# Side-chain swaps in a minibinder against a GIY-YIG nuclease family protein

The target was a GIY-YIG nuclease family protein from Alphaproteobacteria.

Target sequence: MSIAMKSGWFAIVLGNFDPHMPGIYEWRIPGVGVYIGKAGTLSKRIRAYPNNVRRMLLDLPWHGNPHKQYRLIHRALKWAYAQGILVEVVILENCESGDRAERERYWINKRAHEAAKGGPPLLNSGYWDNSKSFDDEKS

Starting minibinder: MSKVMRKHLKASKKVANSEEPSDKDRKKLLRLVTKVVKELEGAGDSEAIQDLLIAARRLREKLAEGPGNAPLIRVFAAHFVNVYKLTQ

Backbone model:
Amino acid sequence: MSIAMKSGWFAIVLGNFDPHMPGIYEWRIPGVGVYIGKAGTLSKRIRAYPNNVRRMLLDLPWHGNPHKQYRLIHRALKWAYAQGILVEVVILENCESGDRAERERYWINKRAHEAAKGGPPLLNSGYWDNSKSFDDEKS
Amino acid sequence: MSKVMRKHLKASKKVANSEEPSDKDRKKLLRLVTKVVKELEGAGDSEAIQDLLIAARRLREKLAEGPGNAPLIRVFAAHFVNVYKLTQ
Repeated sequence: MSIAMKSGWFAIVLGNFDPHMPGIYEWRIPGVGVYIGKAGTLSKRIRAYPNNVRRMLLDLPWHGNPHKQYRLIHRALKWAYAQGILVEVVILENCESGDRAERERYWINKRAHEAAKGGPPLLNSGYWDNSKSFDDEKS
Repeated sequence: MSKVMRKHLKASKKVANSEEPSDKDRKKLLRLVTKVVKELEGAGDSEAIQDLLIAARRLREKLAEGPGNAPLIRVFAAHFVNVYKLTQ
């Protein structure tokens, strides 16, 4: 049960898609960036993000593990909540459950190229969620 | 890759991975990105250079706006590194 967060800080944009099915979604944080994710059940996965913001506001560790850091998307959403910025999560497509990784990759690549051309930054921690340090890359 | 760019990428990764980037780290990154912008402005007008310039200028702008924007500074530090990867 969430602690009494202010209601209405994010909106879910369904379009013509079924939130009870697998698919791809996009968090849109005005002035900050966008984040692409995949889900077996879109509505369930989408609700995990506000819960993580609630947990961060309560100083609770991610997954109950004090050694895990909240991801960039979580911190961006928390910041947006604190600023009173209305955030959207948009369902981009329904897809077969087994195609989720491929469809997520498609949208991530699309948004990454748009971001390079001046569009909203891509917040996916996949650029930075890998355990590899860029120091390993080329020194 | 130039020495300035290597240092900038390293500093950008450190800031992007920091929950609360220190004032020292932010100031260092601002100094480095300023040099990177100057270097890129002198490097020609290829699509890759222009993409990197856009990313570098956006990061410099956010760093110059002052303290207290840790999530935004992290976003744009990560963004620069991601654009760099896309242009290689």

All structures and binding outcomes described here were computational predictions, not experimental measurements.

## The rim of the interface

The first step paired the binder swaps Glu47Leu and Leu86Ile and was disfavored by the calculation. Glu47 had formed a salt bridge with target Lys117, which leucine cannot make, and Leu86 had rested on target Ala112. The variant had no reliable pose, and the starting design remained the running best.

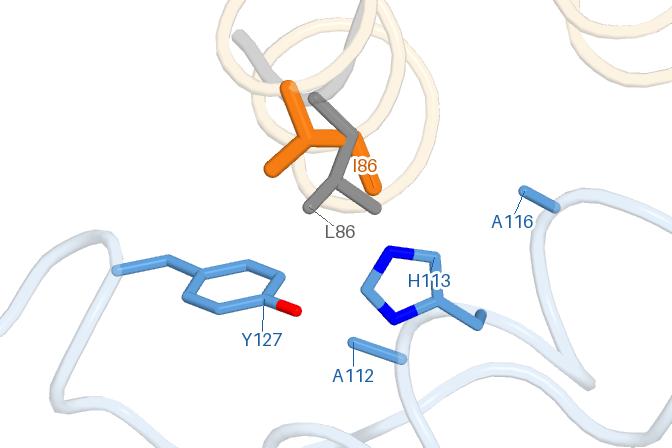
Leu86Ile overlaid on the earlier pose near target Ala112, His113 and Ala116, with the old side chain gray, the new one orange and target residues blue. Throughout, dashed lines are the polar contacts of just the one model drawn; only those that persist from model to model count as bonds in the text.

Arg6Asn with Arg74Lys left the modelled interaction essentially unchanged and was not kept. Binder position 6 made no lasting contact in either form. Lys74 packed on target Leu72 where arginine had packed on target Arg75, but its positive charge still lay close to that of Arg75.

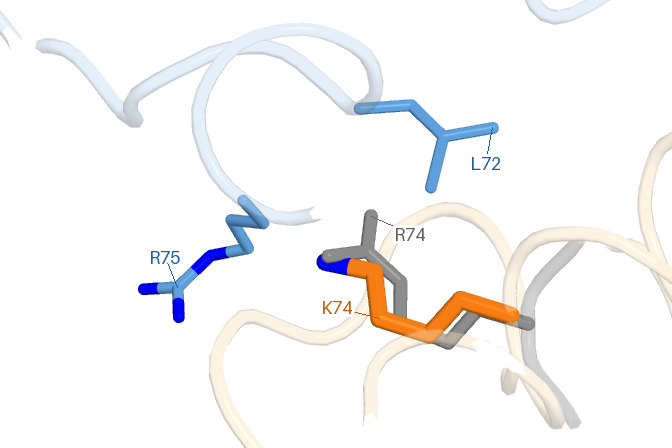
Arg74Lys beside target Leu72 and Arg75.

Glu19Asp with Arg58Val was computed to be strongly unfavorable. The binder's loop residue Glu19 had formed a salt bridge with target Arg75, while Arg58, in the third helix, had packed on target Pro121 and hydrogen-bonded to the backbone of target Gly119. Aspartate shortens the acid's reach and valine has no polar tip, but without a dependable pose the cause stayed uncertain.

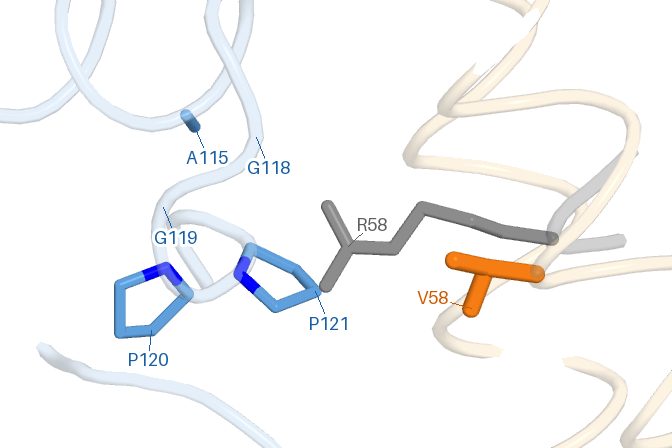
Arg58Val near target Gly118, Gly119 and Pro121.

## The fourth helix and its surroundings

With Ala78Phe and His79Asn, the modelled interaction got stronger. Binder Ala78 had only grazed target Leu72, whereas phenylalanine packed against target Leu72, Leu123, Asn124 and Ser125. Asn79 kept histidine's contact with target Pro121 but lost the one with Ala115, and binder Arg58 gained packing on target Gly118. The ring plausibly filled unused space, although the swaps were not tested apart. Both were carried forward in the new running best.

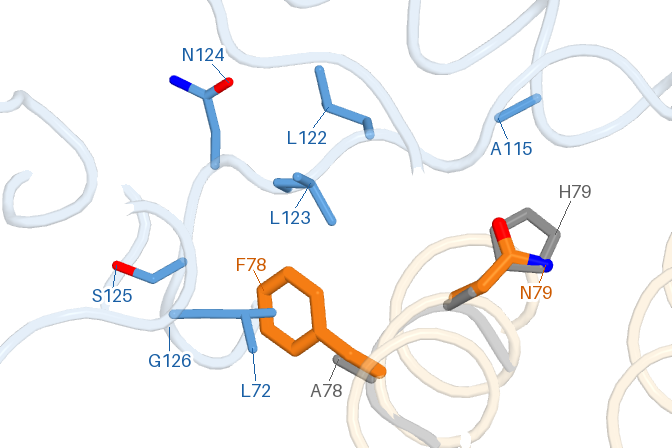
Ala78Phe and His79Asn among target Leu72, Ala115, Leu123, Asn124 and Ser125.

The calculation disfavored the next step, Pro71Asn with Leu86Val. Binder position 71 still touched target Trp79, though now with a polar side chain. Leu86 had spanned target Ala112 and His113, and the shorter valine reached only His113. Poorer nonpolar packing may have outweighed a new hydrogen bond from binder Asn82 to the backbone of target Leu122.

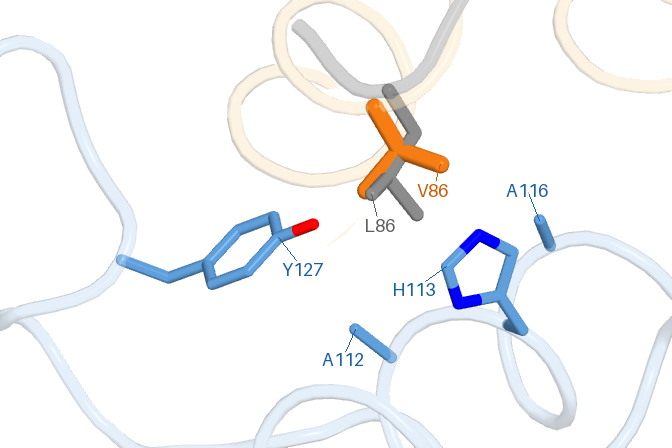
Leu86Val near target Ala112 and His113.

Glu47Ser and Lys85Arg together weakened the modelled interaction. Serine offered target Lys117 a hydrogen bond in place of a salt bridge. Binder Lys85 had packed on target Trp128, but arginine only brushed target Tyr127 and Phe134. The binder's Ile54 and Arg58 also lost their packing on target Lys117 and Gly118, respectively, suggesting a looser fit along the third helix.

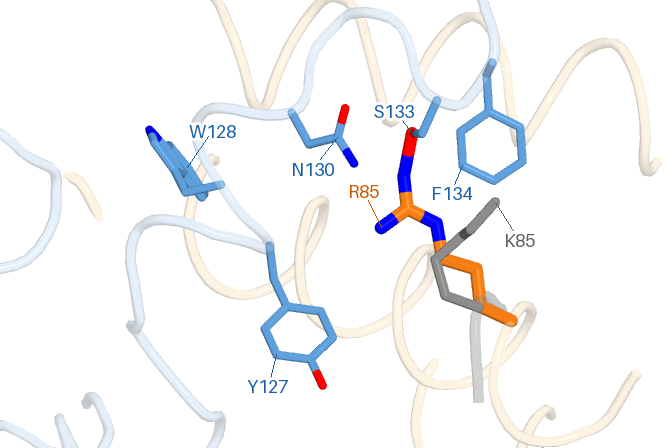
Lys85Arg near target Tyr127, Trp128 and Phe134.

Asn79Met with Lys85Leu was heavily disfavored by the calculation, and no trustworthy pose emerged. The swaps replaced polar binder residues lying on target Pro121 and Trp128 with hydrophobic ones. Added hydrophobicity was apparently not enough to suit these nonpolar neighbors.

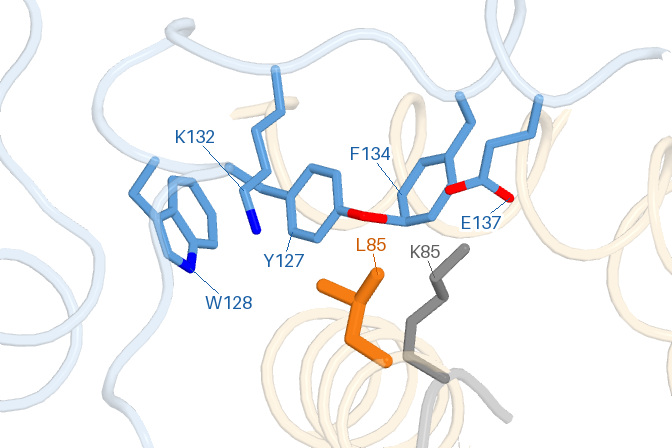
Lys85Leu near target Tyr127, Trp128 and Phe134.

The modelled interaction became much weaker with Phe78Leu and Asn79Gln. Leucine lacks the flat ring that had covered target Leu72 and the Leu123 to Ser125 stretch, and glutamine lengthens the side chain facing target Pro121. Either could have disturbed the fit, as the complex could not be placed with confidence.

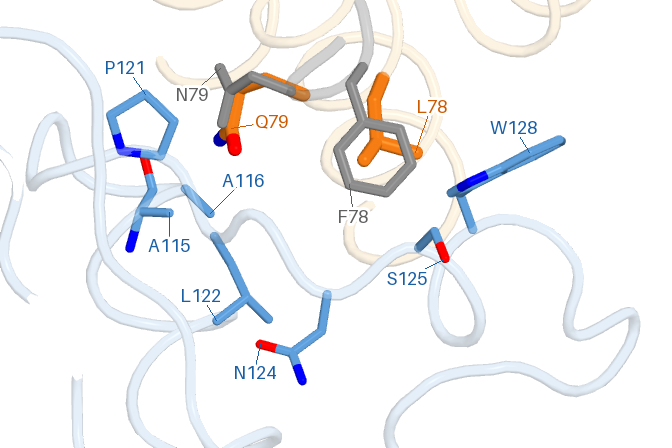
Phe78Leu and Asn79Gln near target Pro121, Asn124 and Ser125.

Val81Leu with Val83Arg was computed to be very unfavorable. Binder Val81 had no consistent target contact in the running best, but Val83 sat against target Ala116. A long, charged arginine might fit poorly on that small nonpolar residue, with target Lys117 next door, though there was no firm pose to confirm this.

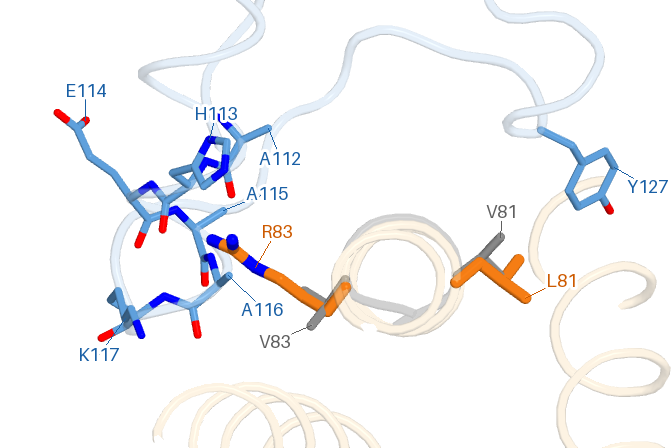
Val83Arg and Val81Leu overlaid on the earlier pose near target Ala116, Lys117 and Tyr127.

A step combining Asn17Gln and Leu72Arg was strongly disfavored by the calculation. Asn17, in the binder's first helix, had touched target Tyr127, and the binder's Leu72 had packed on target Val32 and Trp79. Placing a charge in that hydrophobic patch was a plausible reason why no reliable pose was found.

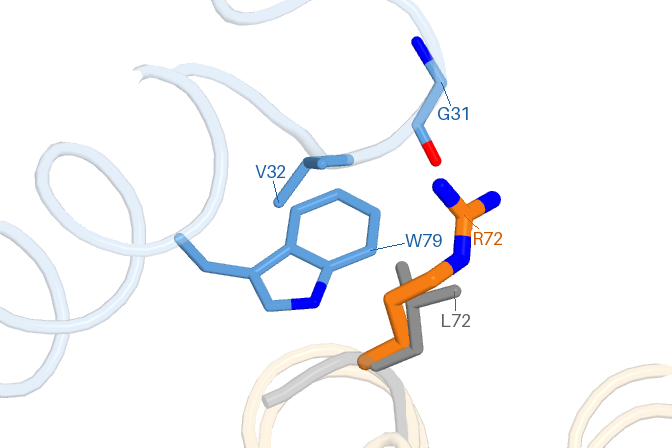
Binder Leu72Arg overlaid on the earlier pose beside target Gly31, Val32 and Trp79.

Phe78Thr and Leu86Trp made the modelled interaction far weaker and left the pose unresolved. Threonine is too small to replace the ring's broad contact around target Leu123, while tryptophan may have been too bulky against target Ala112 and His113.

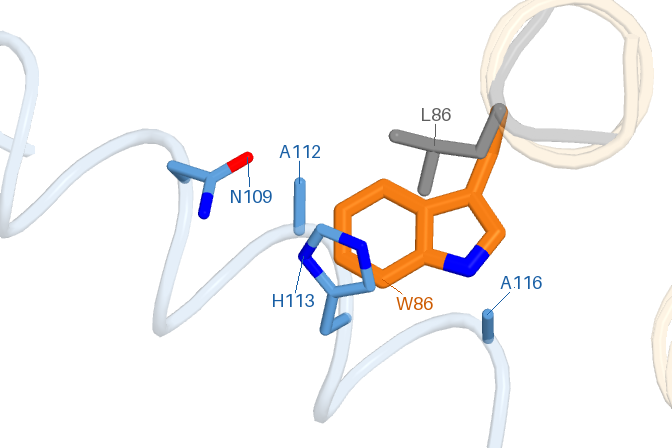
Leu86Trp overlaid on the earlier pose near target Ala112, His113 and Ala116.

Glu19Asp, this time with Val83Thr, was computed to be unfavorable. Asp19 kept the salt bridge to target Arg75, Thr83 still packed on target Ala116, and binder Phe78 gained target Trp128, so the contacts did not explain the decline. The surviving pose hinted that Arg58Val had mattered in the earlier pairing with Glu19Asp, although the parent designs differed.

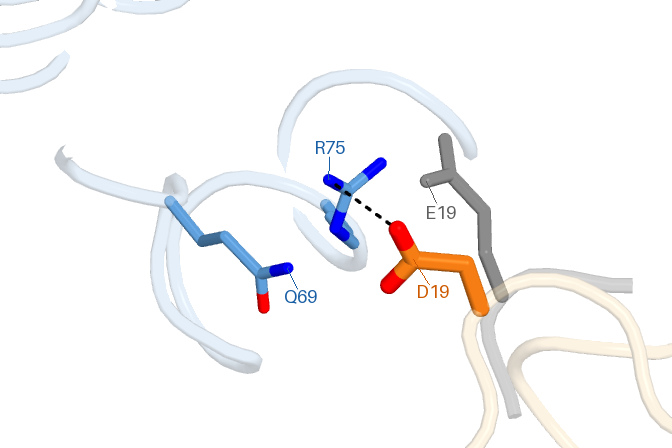
Glu19Asp near target Gln69 and Arg75.

For Phe78Leu with Asn79Glu, the calculation was again sharply unfavorable, with no dependable pose. The ring was removed from target Leu72 and Leu123, and a negative charge was introduced where asparagine had met target Pro121. Every replacement of Phe78 had fared badly, but always alongside another swap.

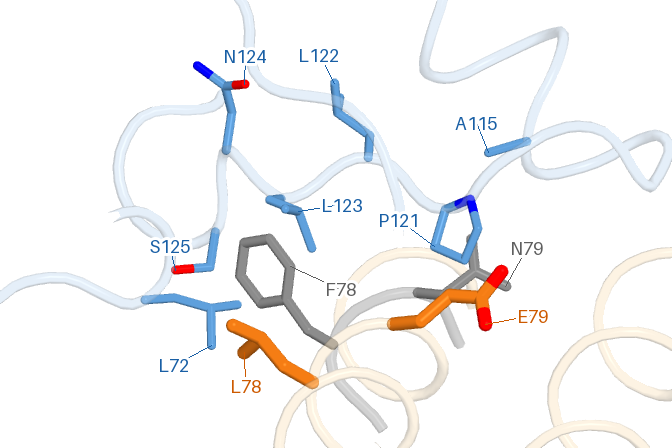
Phe78Leu and Asn79Glu near target Leu72, Pro121 and Leu123.

Glu47Ala with Val83Pro greatly weakened the modelled interaction, and the pose was uncertain. Alanine cannot form the salt bridge to target Lys117. Proline lacks a backbone amide hydrogen and may have distorted the binder's fourth helix where it met target Ala116.

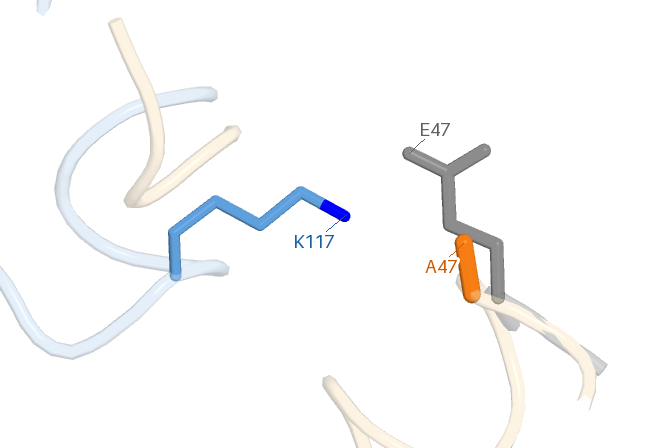
Glu47Ala overlaid on the earlier pose beside target Lys117.

## The target's Trp79 patch and flanking contacts

Arg58Gln with Pro71Phe was strongly favored by the calculation. Binder Pro71 had contacted only target Trp79, whereas phenylalanine packed on target Leu72, Arg75, Ala76 and Trp79. Gln58 gave up arginine's hydrogen bond and its packing on target Pro121, merely skimming Gly118 and Gly119. The pose shifted: binder Phe78 gained target Trp128, while binder Arg74 and Val75 left target Leu72 and Leu123, respectively. The new ring's wider coverage seemed the likelier source of the gain, but neither swap was isolated. Both entered the running best.

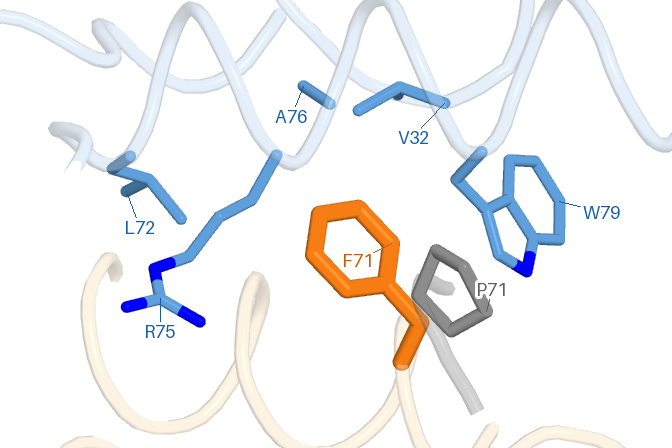
Pro71Phe against target Leu72, Arg75, Ala76 and Trp79.

The modelled interaction got weaker with Gln58Gly and Leu86Phe. Glycine lost the light contact with target Gly118 and Gly119, and it tends to destabilize helices. Phe86 packed on target His113 and Ala116 but, like valine earlier, missed Ala112. Binder Lys85 also lost its packing on target Phe134.

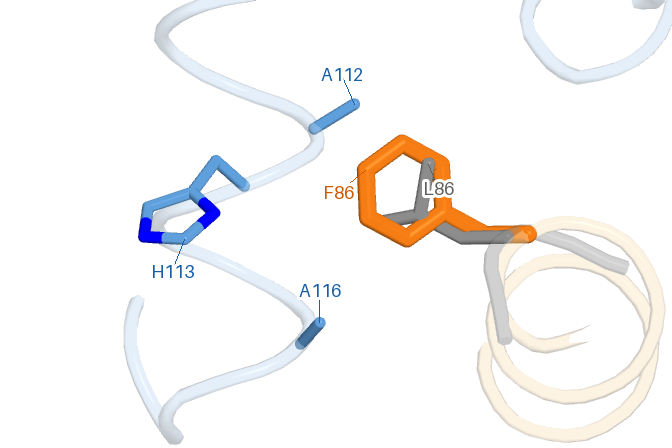
Leu86Phe near target Ala112, His113 and Ala116.

Val75Tyr with Lys85Thr was computed to be highly unfavorable. Binder Val75 had nestled against target Val32 and Pro121, where tyrosine may have lacked room, and threonine is much shorter than the lysine that had reached target Phe134. No convincing pose was available to test either explanation.

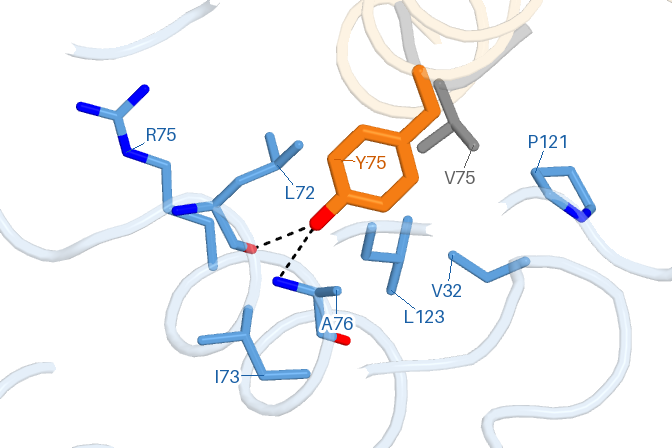
Val75Tyr near target Val32, Pro121 and Leu123.

The calculation disfavored Val81Trp with Lys85Arg. In the running best, binder Val81 packed on target Trp128 and Phe134, yet the larger tryptophan held no stable contact. Arg85 left target Phe134 and only grazed Gly126 and Asn130, and binder Phe78 lost target Leu123. These longer or bulkier side chains appeared to fit the aromatic patch less well.

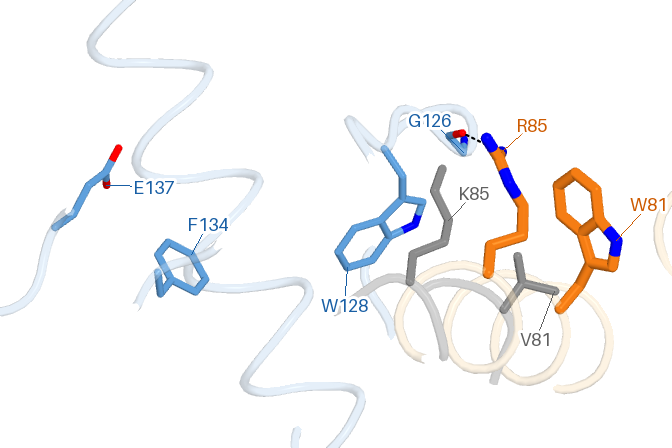
Lys85Arg and Val81Trp near target Gly126, Trp128 and Phe134.

## The design and its interface

The best design overall carried Arg58Gln, Pro71Phe, Ala78Phe and His79Asn. The calculation favored it by a wide margin over the start, and its interface was predicted with confidence.

Final minibinder: MSKVMRKHLKASKKVANSEEPSDKDRKKLLRLVTKVVKELEGAGDSEAIQDLLIAARQLREKLAEGPGNAFLIRVFAFNFVNVYKLTQ

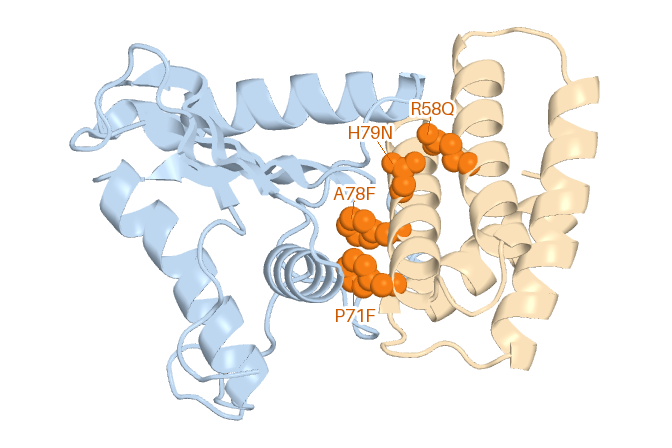
The whole final complex, with the target pale blue, the binder pale orange and side chains that differ from the start as orange spheres.

The predictions favored an interface carried by the binder's fourth helix, with aromatic rings at positions 71 and 78. Phe71 covered the target helix from Leu72 to Trp79, and Phe78 reached target Leu72, Leu123, Ser125 and Trp128. Around them, the preferred side chains were modest in size and nonpolar: binder Leu72 on target Val32 and Trp79, Val75 on Val32 and Pro121, Val81 on Trp128 and Phe134, Val83 on Ala116, and Leu86 on Ala112 and His113. Binder Phe76 and the compact, neutral Asn79 met target Pro121, while Lys13, Tyr84 and Lys85 lay against target Phe134.

At the rim, the favored design had acids facing the target's positive charges, with binder Glu47 and Asp51 on Lys117 and Glu19 on Arg75. It did not need arginine's hydrogen bond at position 58, although variants with valine or glycine there were disfavored.

The predictions argued against removing the ring at binder position 78 or the acid at 47, putting a charge at 72, enlarging 75 or 81, placing methionine, glutamine or glutamate at 79, and replacing Val83, Lys85 or Leu86 with the alternatives tried. Because every step combined two swaps, these preferences for single positions remained inferences.